# Editing a nanobody against a lysophospholipase L1-like esterase

The target is a lysophospholipase L1-like esterase from Eubacteriales bacteria, possibly one domain of a larger protein.

Target sequence: MKIVAMGDSLTEGYPYTRKESWVTYLEQELGCEMLNKGINGNLTRDMARRFKRDVLAFNPTHATILGGTNDAYAGYPLESVSSNLLEMVTMCQERGIIPILGMPIPILVPEEEALLSQYRNWVNDFAQSNGLIKLDFYTPFQKRVEADGGLGLYADEVHPNITGYQFMGEIASQELKAFLK

Starting nanobody: QVQLVESGGGSVQAGGSLRLSCAASGQTGSILRVGWFRQAPGKEREGVAALYWDSGKTYYADSVKGRFTVSLDNAKNTVYLQMNSLKPEDTALYYCAASLKPKYKGEPPGIPFYWGQGTQVTVSA

Structure prediction before any mutation:
């Protein structure tokens, strides 16, 4: 089993290294090969543009797709973001790769979070309607944000701290173990 | 740009109180949120308290709830951290940090995060 993690800074592990990313935690928990293809600052369009090179070329069994945070900051409409996510899912399905759709952690900036929430709602509905695996980082993080404003899990208004990345890894492990033999 | 200057640190005995100040200058109308952070030697920096500038909404780490209070004086553009019932575990270098509202649609997220220079708090047993 081989998993490619496609994403932005939240996959890459910014502001730290890939070693601190949830991808590394999950690789250790599953005992399978994972390739971290997160790139800081990527929009969903950027992810789609490089998907053949960074995902398909490695012939993985599964690919996680976690994006939209930078799109929310840029103000892209849902239609733009959902089109890019759909394109990546289609590429996976055409190659027999199982796509796993990520729902990003909250942004601690209200206006940008409102737009990101629209993207998450689409991801949730799209995955459910198409029988796709979801990776819900949002719900557990939001509970912590409501309690402490993000002080425990965030390094800034967007990025996890080390504890936050470990928590993402725990969430991913718990949610994906059911789908892995 | 925004500058932050912390003051009010010092030495106290356990059970004592201190009030830290974080004076903001520059483009203070652009501030979204001010957080207080602390770092003890050999440990990671941790968030202590936060305040949203416009709404006044506040948050606290579990370790300080009921003992610390964060507040804003709008006229002075100064955020305070009132620290009561101090414990030796509260000994640390305390920083304030501000995050800014995005200037433009499309501006990259959350950076720069403006930091003060820090003020030392030492609590003796």
């Amino acid at each position: 089993m081989k998993i490619v993690a496609m994403g932005d800074s939240l996959t890459e592990g910014y502001p730290y290294t890939r070693k601190e990313s949830w991808v590394t935690y999950l690789e250790q928990e599953l005992g399978c090969e994972m390739l971290n293809k997160g790139i800081n600052g990527n929009l969903t369009r950027d992810m789609a543009r490089r998907f053949k090179r960074d995902v398909l070329a490695f012939n993985p069994t599964h690919a996680t797709i976690l994006g939209g945070t930078n799109d929310a900051y840029a103000g892209y409409p849902l239609e733009s973001v959902s089109s890019n996510l759909l394109e990546m899912v289609t590429m996976c399905q055409e190659r027999g790769i199982i796509p796993i759709l990520g729902m990003p952690i909250p942004i601690l900036v209200p206006e940008e979070e409102a737009l990101l929430s629209q993207y998450r709602n689409w991801v949730n509905d799209f995955a459910q309607s198409n029988g796709l695996i979801k990776l819900d980082f949002y719900t557990p993080f939001q509970k912590r944000v409501e309690a402490d404003g993000g002080l425990g899990l965030y390094a800034d208004e967007v990025h996890p701290n080390i504890t936050g990345y470990q928590f993402m890894g725990e969430i991913a492990s718990q949610e994906l173990k059911a789908f892995l033999k | 740009q925004v500058q932050l200057v912390e003051s009010g640190g010092g030495s106290v005995q356990a059970g004592g109180s201190l009030r830290l100040s974080c004076a903001a200058s520059g483009q203070t109308g652009s501030i979204l949120r001010v957080g207080w952070f602390r770092q003890a030697p050999g440990k990671e920096r941790e968030g202590v308290a936060a305040l949203y500038w416009d709404s006044g909404k506040t948050y606290y780490a579990d370790s300080v709830k009921g003992r610390f209070t964060v507040s804003l004086d709008n006229a002075k553009n100064t955020v305070y951290l009132q620290m009561n019932s101090l414990k030796p575990e509260d000994t640390a270098l305390y920083y304030c940090a501000a995050s800014l509202k995005p200037k433009y649609k499309g501006e990259p997220p959350g950076i720069p995060f403006y930091w003060g220079q820090g003020t030392q708090v030492t609590v003796s047993a």

The target's site spans helices and loops, with acidic residues (E111, E112, D156, E157) alongside aromatic and nonpolar ones (Y73, L108, V109, V158). Numbering is sequential along each chain, rather than following an antibody scheme.

All structures and outcomes here are computed, with no experimental check. Each trial edits the best design so far, called the reference.

## K to R at position 103

What does swapping positive side chains in CDR3 do?

Prediction: The edit is predicted to strengthen binding and is kept. Neither residue holds a steady contact. Neighboring binder P102 now meets target Y73, so the benefit may be indirect.

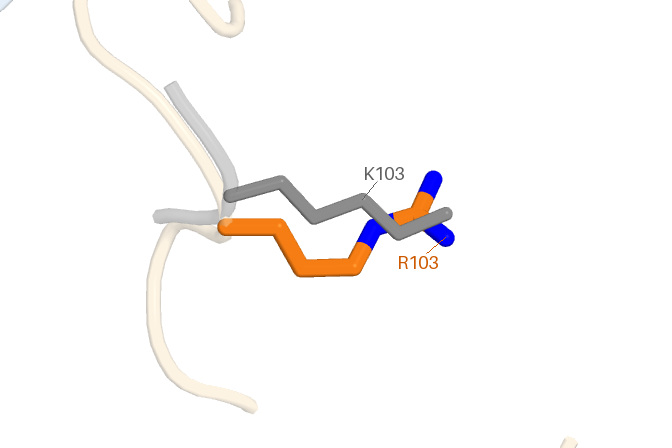
K to R at position 103, with no target residue near enough to draw; close-ups show old side chains gray, new ones orange and target residues blue. These views use one predicted model apiece and draw its polar contacts as dashes; the text counts only contacts that most of the models share.

## P to R at position 109

Does arginine suit this CDR3 position?

Prediction: It is predicted to weaken binding. Proline lies against target Y73 and V158. Arginine retains Y73 and forms salt bridges with target E112 and E157, but loses V158, while binder L32 and P102 also lose contacts. Proline's rigidity may matter more than charge pairing.

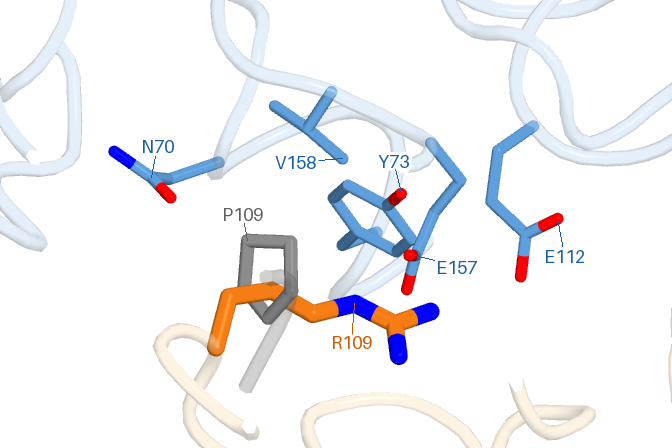
P to R at position 109, with target Y73, E112, E157 and V158.

## A to S at position 50, Y to L at 59, G to Q at 110

How do two CDR2 edits and one in CDR3 combine?

Prediction: Together they are predicted to weaken binding greatly. In the reference, binder A50 meets target L151, Y59 covers target D148 and G149, and G110 grazes the site. The variant cannot be placed reliably, and no single edit can be blamed.

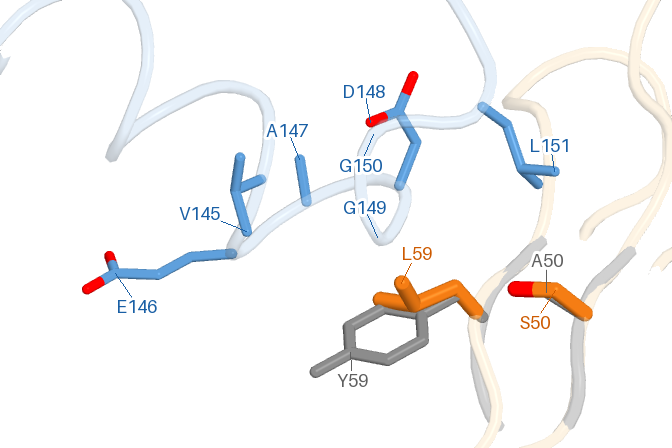
The edits at 50 and 59, overlaid on the earlier pose, near target D148, G149 and L151.

## G to F at position 110

What happens with a ring at this CDR3 position?

Prediction: Predicted binding is about unchanged, so the reference stays. Glycine brushes target D156, V158 and H159; phenylalanine brushes only H159. The ring apparently finds little to grip.

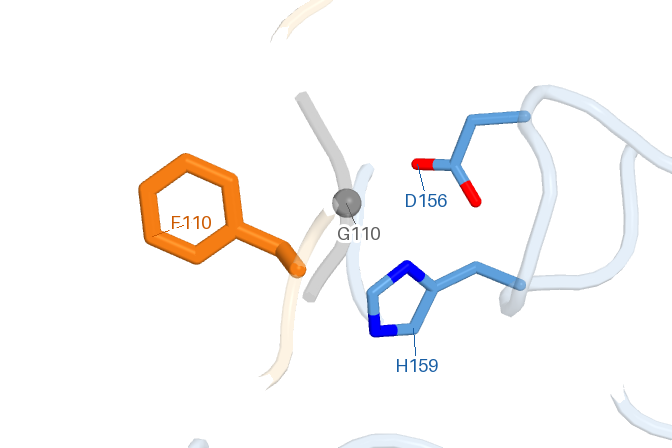
G to F at position 110, with target D156 and H159.

## P to K at position 102

How does lysine compare with this CDR3 proline?

Prediction: Lysine is predicted to strengthen binding and joins the reference. Proline touches target Y73 and V109, whereas lysine rests against target E111, where positive charge plausibly fits. Elsewhere, binder E44 reaches target I162 and Y59 reaches target A147, though hydrogen bonds to target L108 and Y73 disappear.

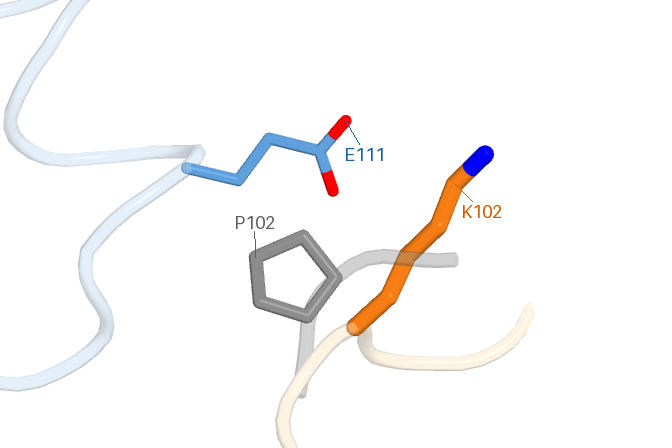
P to K at position 102, with the old binder overlaid on the new pose, beside target E111.

## Y to K at position 59

Can lysine replace this CDR2 tyrosine?

Prediction: The swap is predicted to weaken binding severely. Tyrosine lies across target A147, D148 and G149; with lysine, no dependable pose emerges. This patch probably favors a broad ring over a flexible charge.

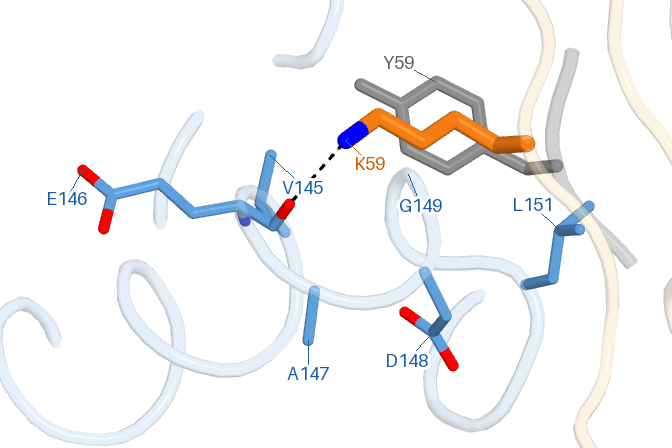
Y to K at position 59, near target A147, D148 and G149.

## G to D at position 110

What about an acid at this CDR3 position?

Prediction: Aspartate is predicted to weaken binding. Glycine's faint contact with target H159 goes, as does a salt bridge that binder R103 by now makes with target E112. Since neutral phenylalanine is tolerated, repulsion from the acidic site is a plausible cause.

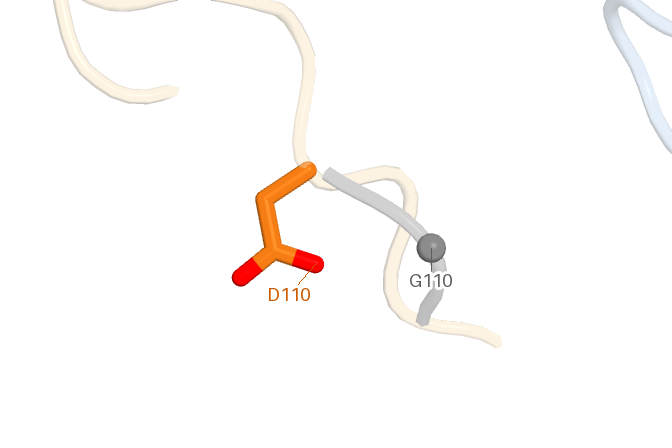
G to D at position 110, with the old binder overlaid on the new pose and no target residue near enough to draw.

## R to E at position 103

What does reversing this CDR3 charge do?

Prediction: The reversal is predicted to weaken binding sharply. Arginine touches target Y73 and pairs with target E112; glutamate does neither, and binder R33 loses its salt bridge to target E157. Like charges probably push the loop away.

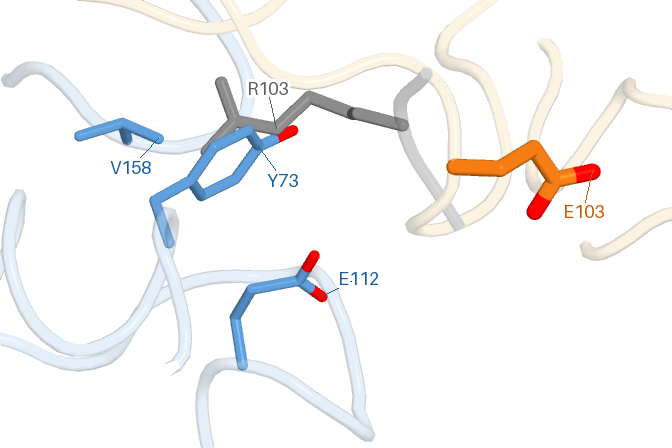
R to E at position 103, with target Y73, E112 and V158.

## R to K at position 33

Are these positive residues interchangeable in CDR1?

Prediction: Lysine is predicted to weaken binding. It preserves the salt bridge to target E157 but loses the hydrogen bond to target G149's backbone. Arginine's branched tip seems able to serve both partners.

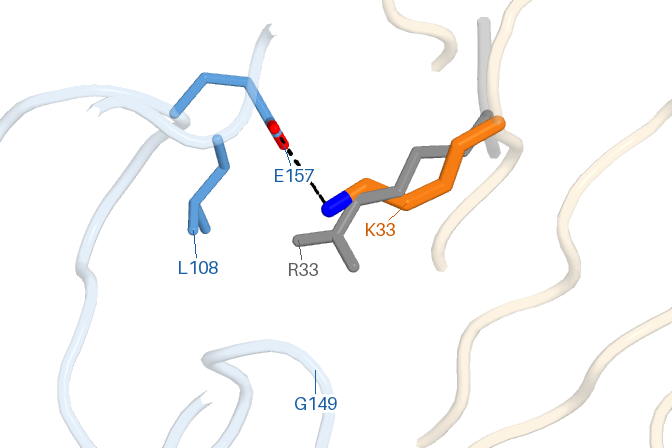
R to K at position 33, with target L108, G149 and E157.

## P to V at position 108

How does valine fare at this CDR3 position?

Prediction: It is predicted to weaken binding. Proline only skims target Y73, and valine makes no lasting contact. So small a difference explains little; proline may help shape the loop.

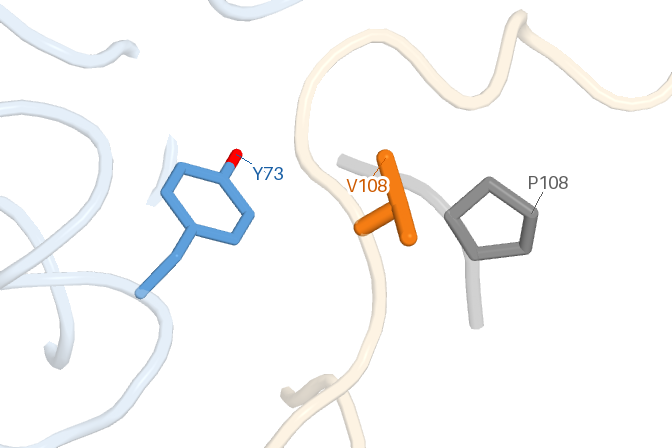
P to V at position 108, beside target Y73.

## L to A at position 32

What follows from shrinking this CDR1 side chain?

Prediction: The edit is predicted to strengthen binding and carries forward. Leucine presses against target P110, while alanine just grazes target V109. The nanobody repositions: its R33 meets target L108, Y52 regains its hydrogen bond to that residue's backbone, and R103 loses its salt bridge. Less bulk may allow a better fit.

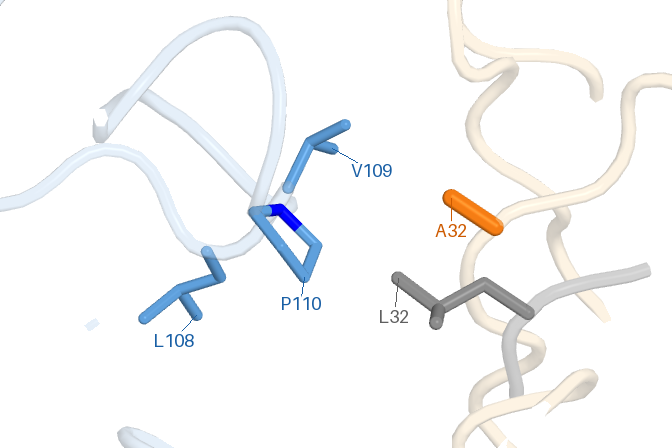
L to A at position 32, with target L108, V109 and P110.

## A to L at position 98, I to Y at 111, P to R at 112

How do these CDR3 edits work together?

Prediction: The set is predicted to strengthen binding and becomes the reference. Binder Y111 keeps isoleucine's contacts with target Y73 and V158 and adds a hydrogen bond to target H159. Binder R112 trades proline's contact with target Y73 for a salt bridge to target E112. Binder L98 loses alanine's slight touch on target E157. Individual contributions cannot be separated here.

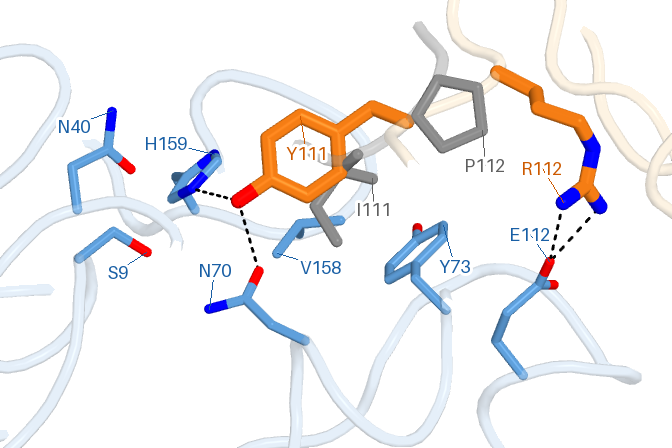
The edits at 111 and 112, with target Y73, E112, V158 and H159.

## K to P at position 102

What if this CDR3 position returns to proline?

Prediction: The reversion is predicted to weaken binding substantially. Lysine rests against target E111 and makes a backbone hydrogen bond to it; proline scarcely reaches it. Proline lacks both the charge and a backbone NH, and either could matter.

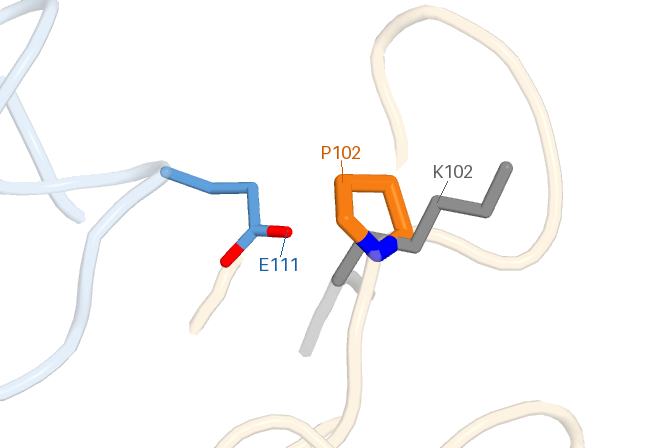
K to P at position 102, beside target E111.

## K to R at position 101, G to I at 110, F to L at 113

What does this CDR3 combination do?

Prediction: It is predicted to weaken binding greatly. Beforehand, binder K101 and G110 lightly touch target E111 and Y73 respectively, while F113 lies against target D156 and E157. The variant has no trustworthy pose, leaving the cause unresolved.

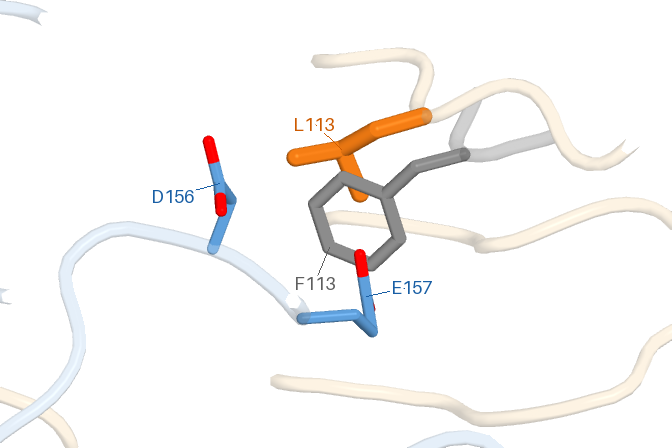
F to L at position 113, near target D156 and E157.

## F to R at position 113

Does arginine suit this CDR3 position?

Prediction: Arginine is predicted to weaken binding dramatically. It keeps phenylalanine's contacts with target D156 and E157 and adds a salt bridge to E157, while binder P109 loses target A74. The contacts hardly explain so large a drop; the ring may support the loop.

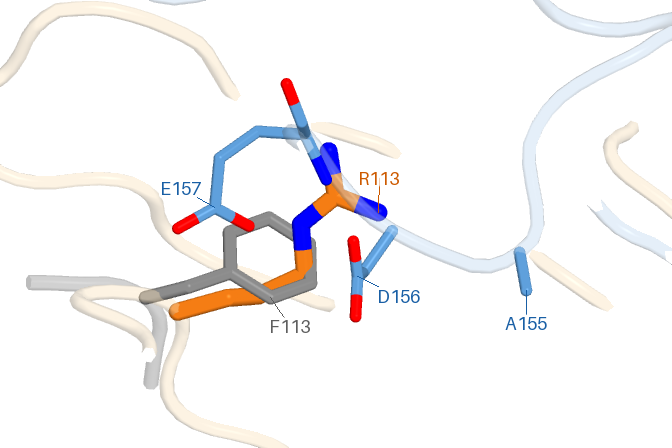
F to R at position 113, with target A155, D156 and E157.

## R to Y at position 112

How does tyrosine compare at this CDR3 position?

Prediction: It is predicted to weaken binding. The salt bridge to target E112 gives way to contact with target Y73, suggesting that charge pairing is worth more here.

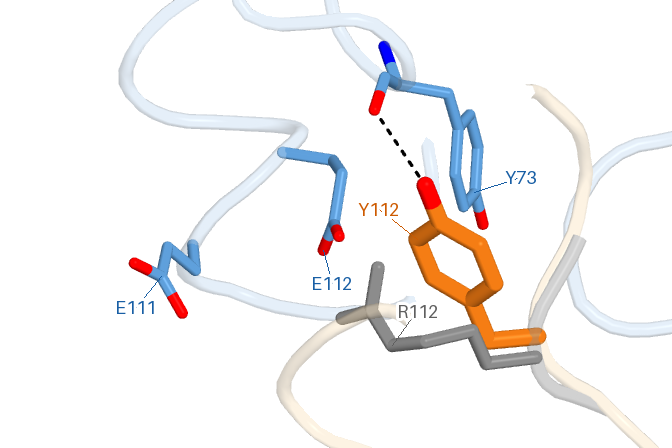
R to Y at position 112, with target Y73, E111 and E112.

## The final design

The best design carries A32, L98, K102, R103, Y111 and R112. It is predicted to bind far more strongly than the start, with a confidently modelled interface.

Final sequence: QVQLVESGGGSVQAGGSLRLSCAASGQTGSIARVGWFRQAPGKEREGVAALYWDSGKTYYADSVKGRFTVSLDNAKNTVYLQMNSLKPEDTALYYCALSLKKRYKGEPPGYRFYWGQGTQVTVSA

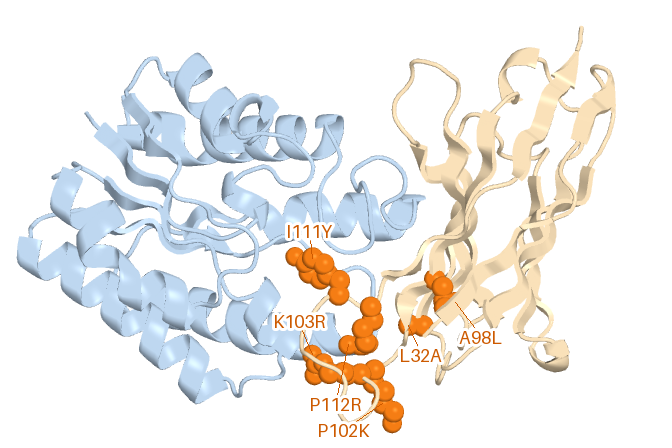
The final complex, target pale blue and binder pale orange, with changed side chains as orange spheres.

## What this target wants

The predictions favor positive residues at particular binder positions: lysine at 102 against target E111, arginine at 112 paired with target E112, arginine at 103, and arginine at 33 reaching target G149's backbone.

They also favor aromatic rings: binder Y59 across target A147 to G149, F113 against target D156 and E157, and probably Y111 among target Y73, V158 and H159. Binder Y52 and S99, never edited, supply hydrogen bonds to target L108 and E157.

They favor a small residue at binder position 32 and prolines at 108 and 109. They argue against acids at 103 or 110, proline at 102, lysine at 59, and arginine at 109 or 113, even where it adds a salt bridge.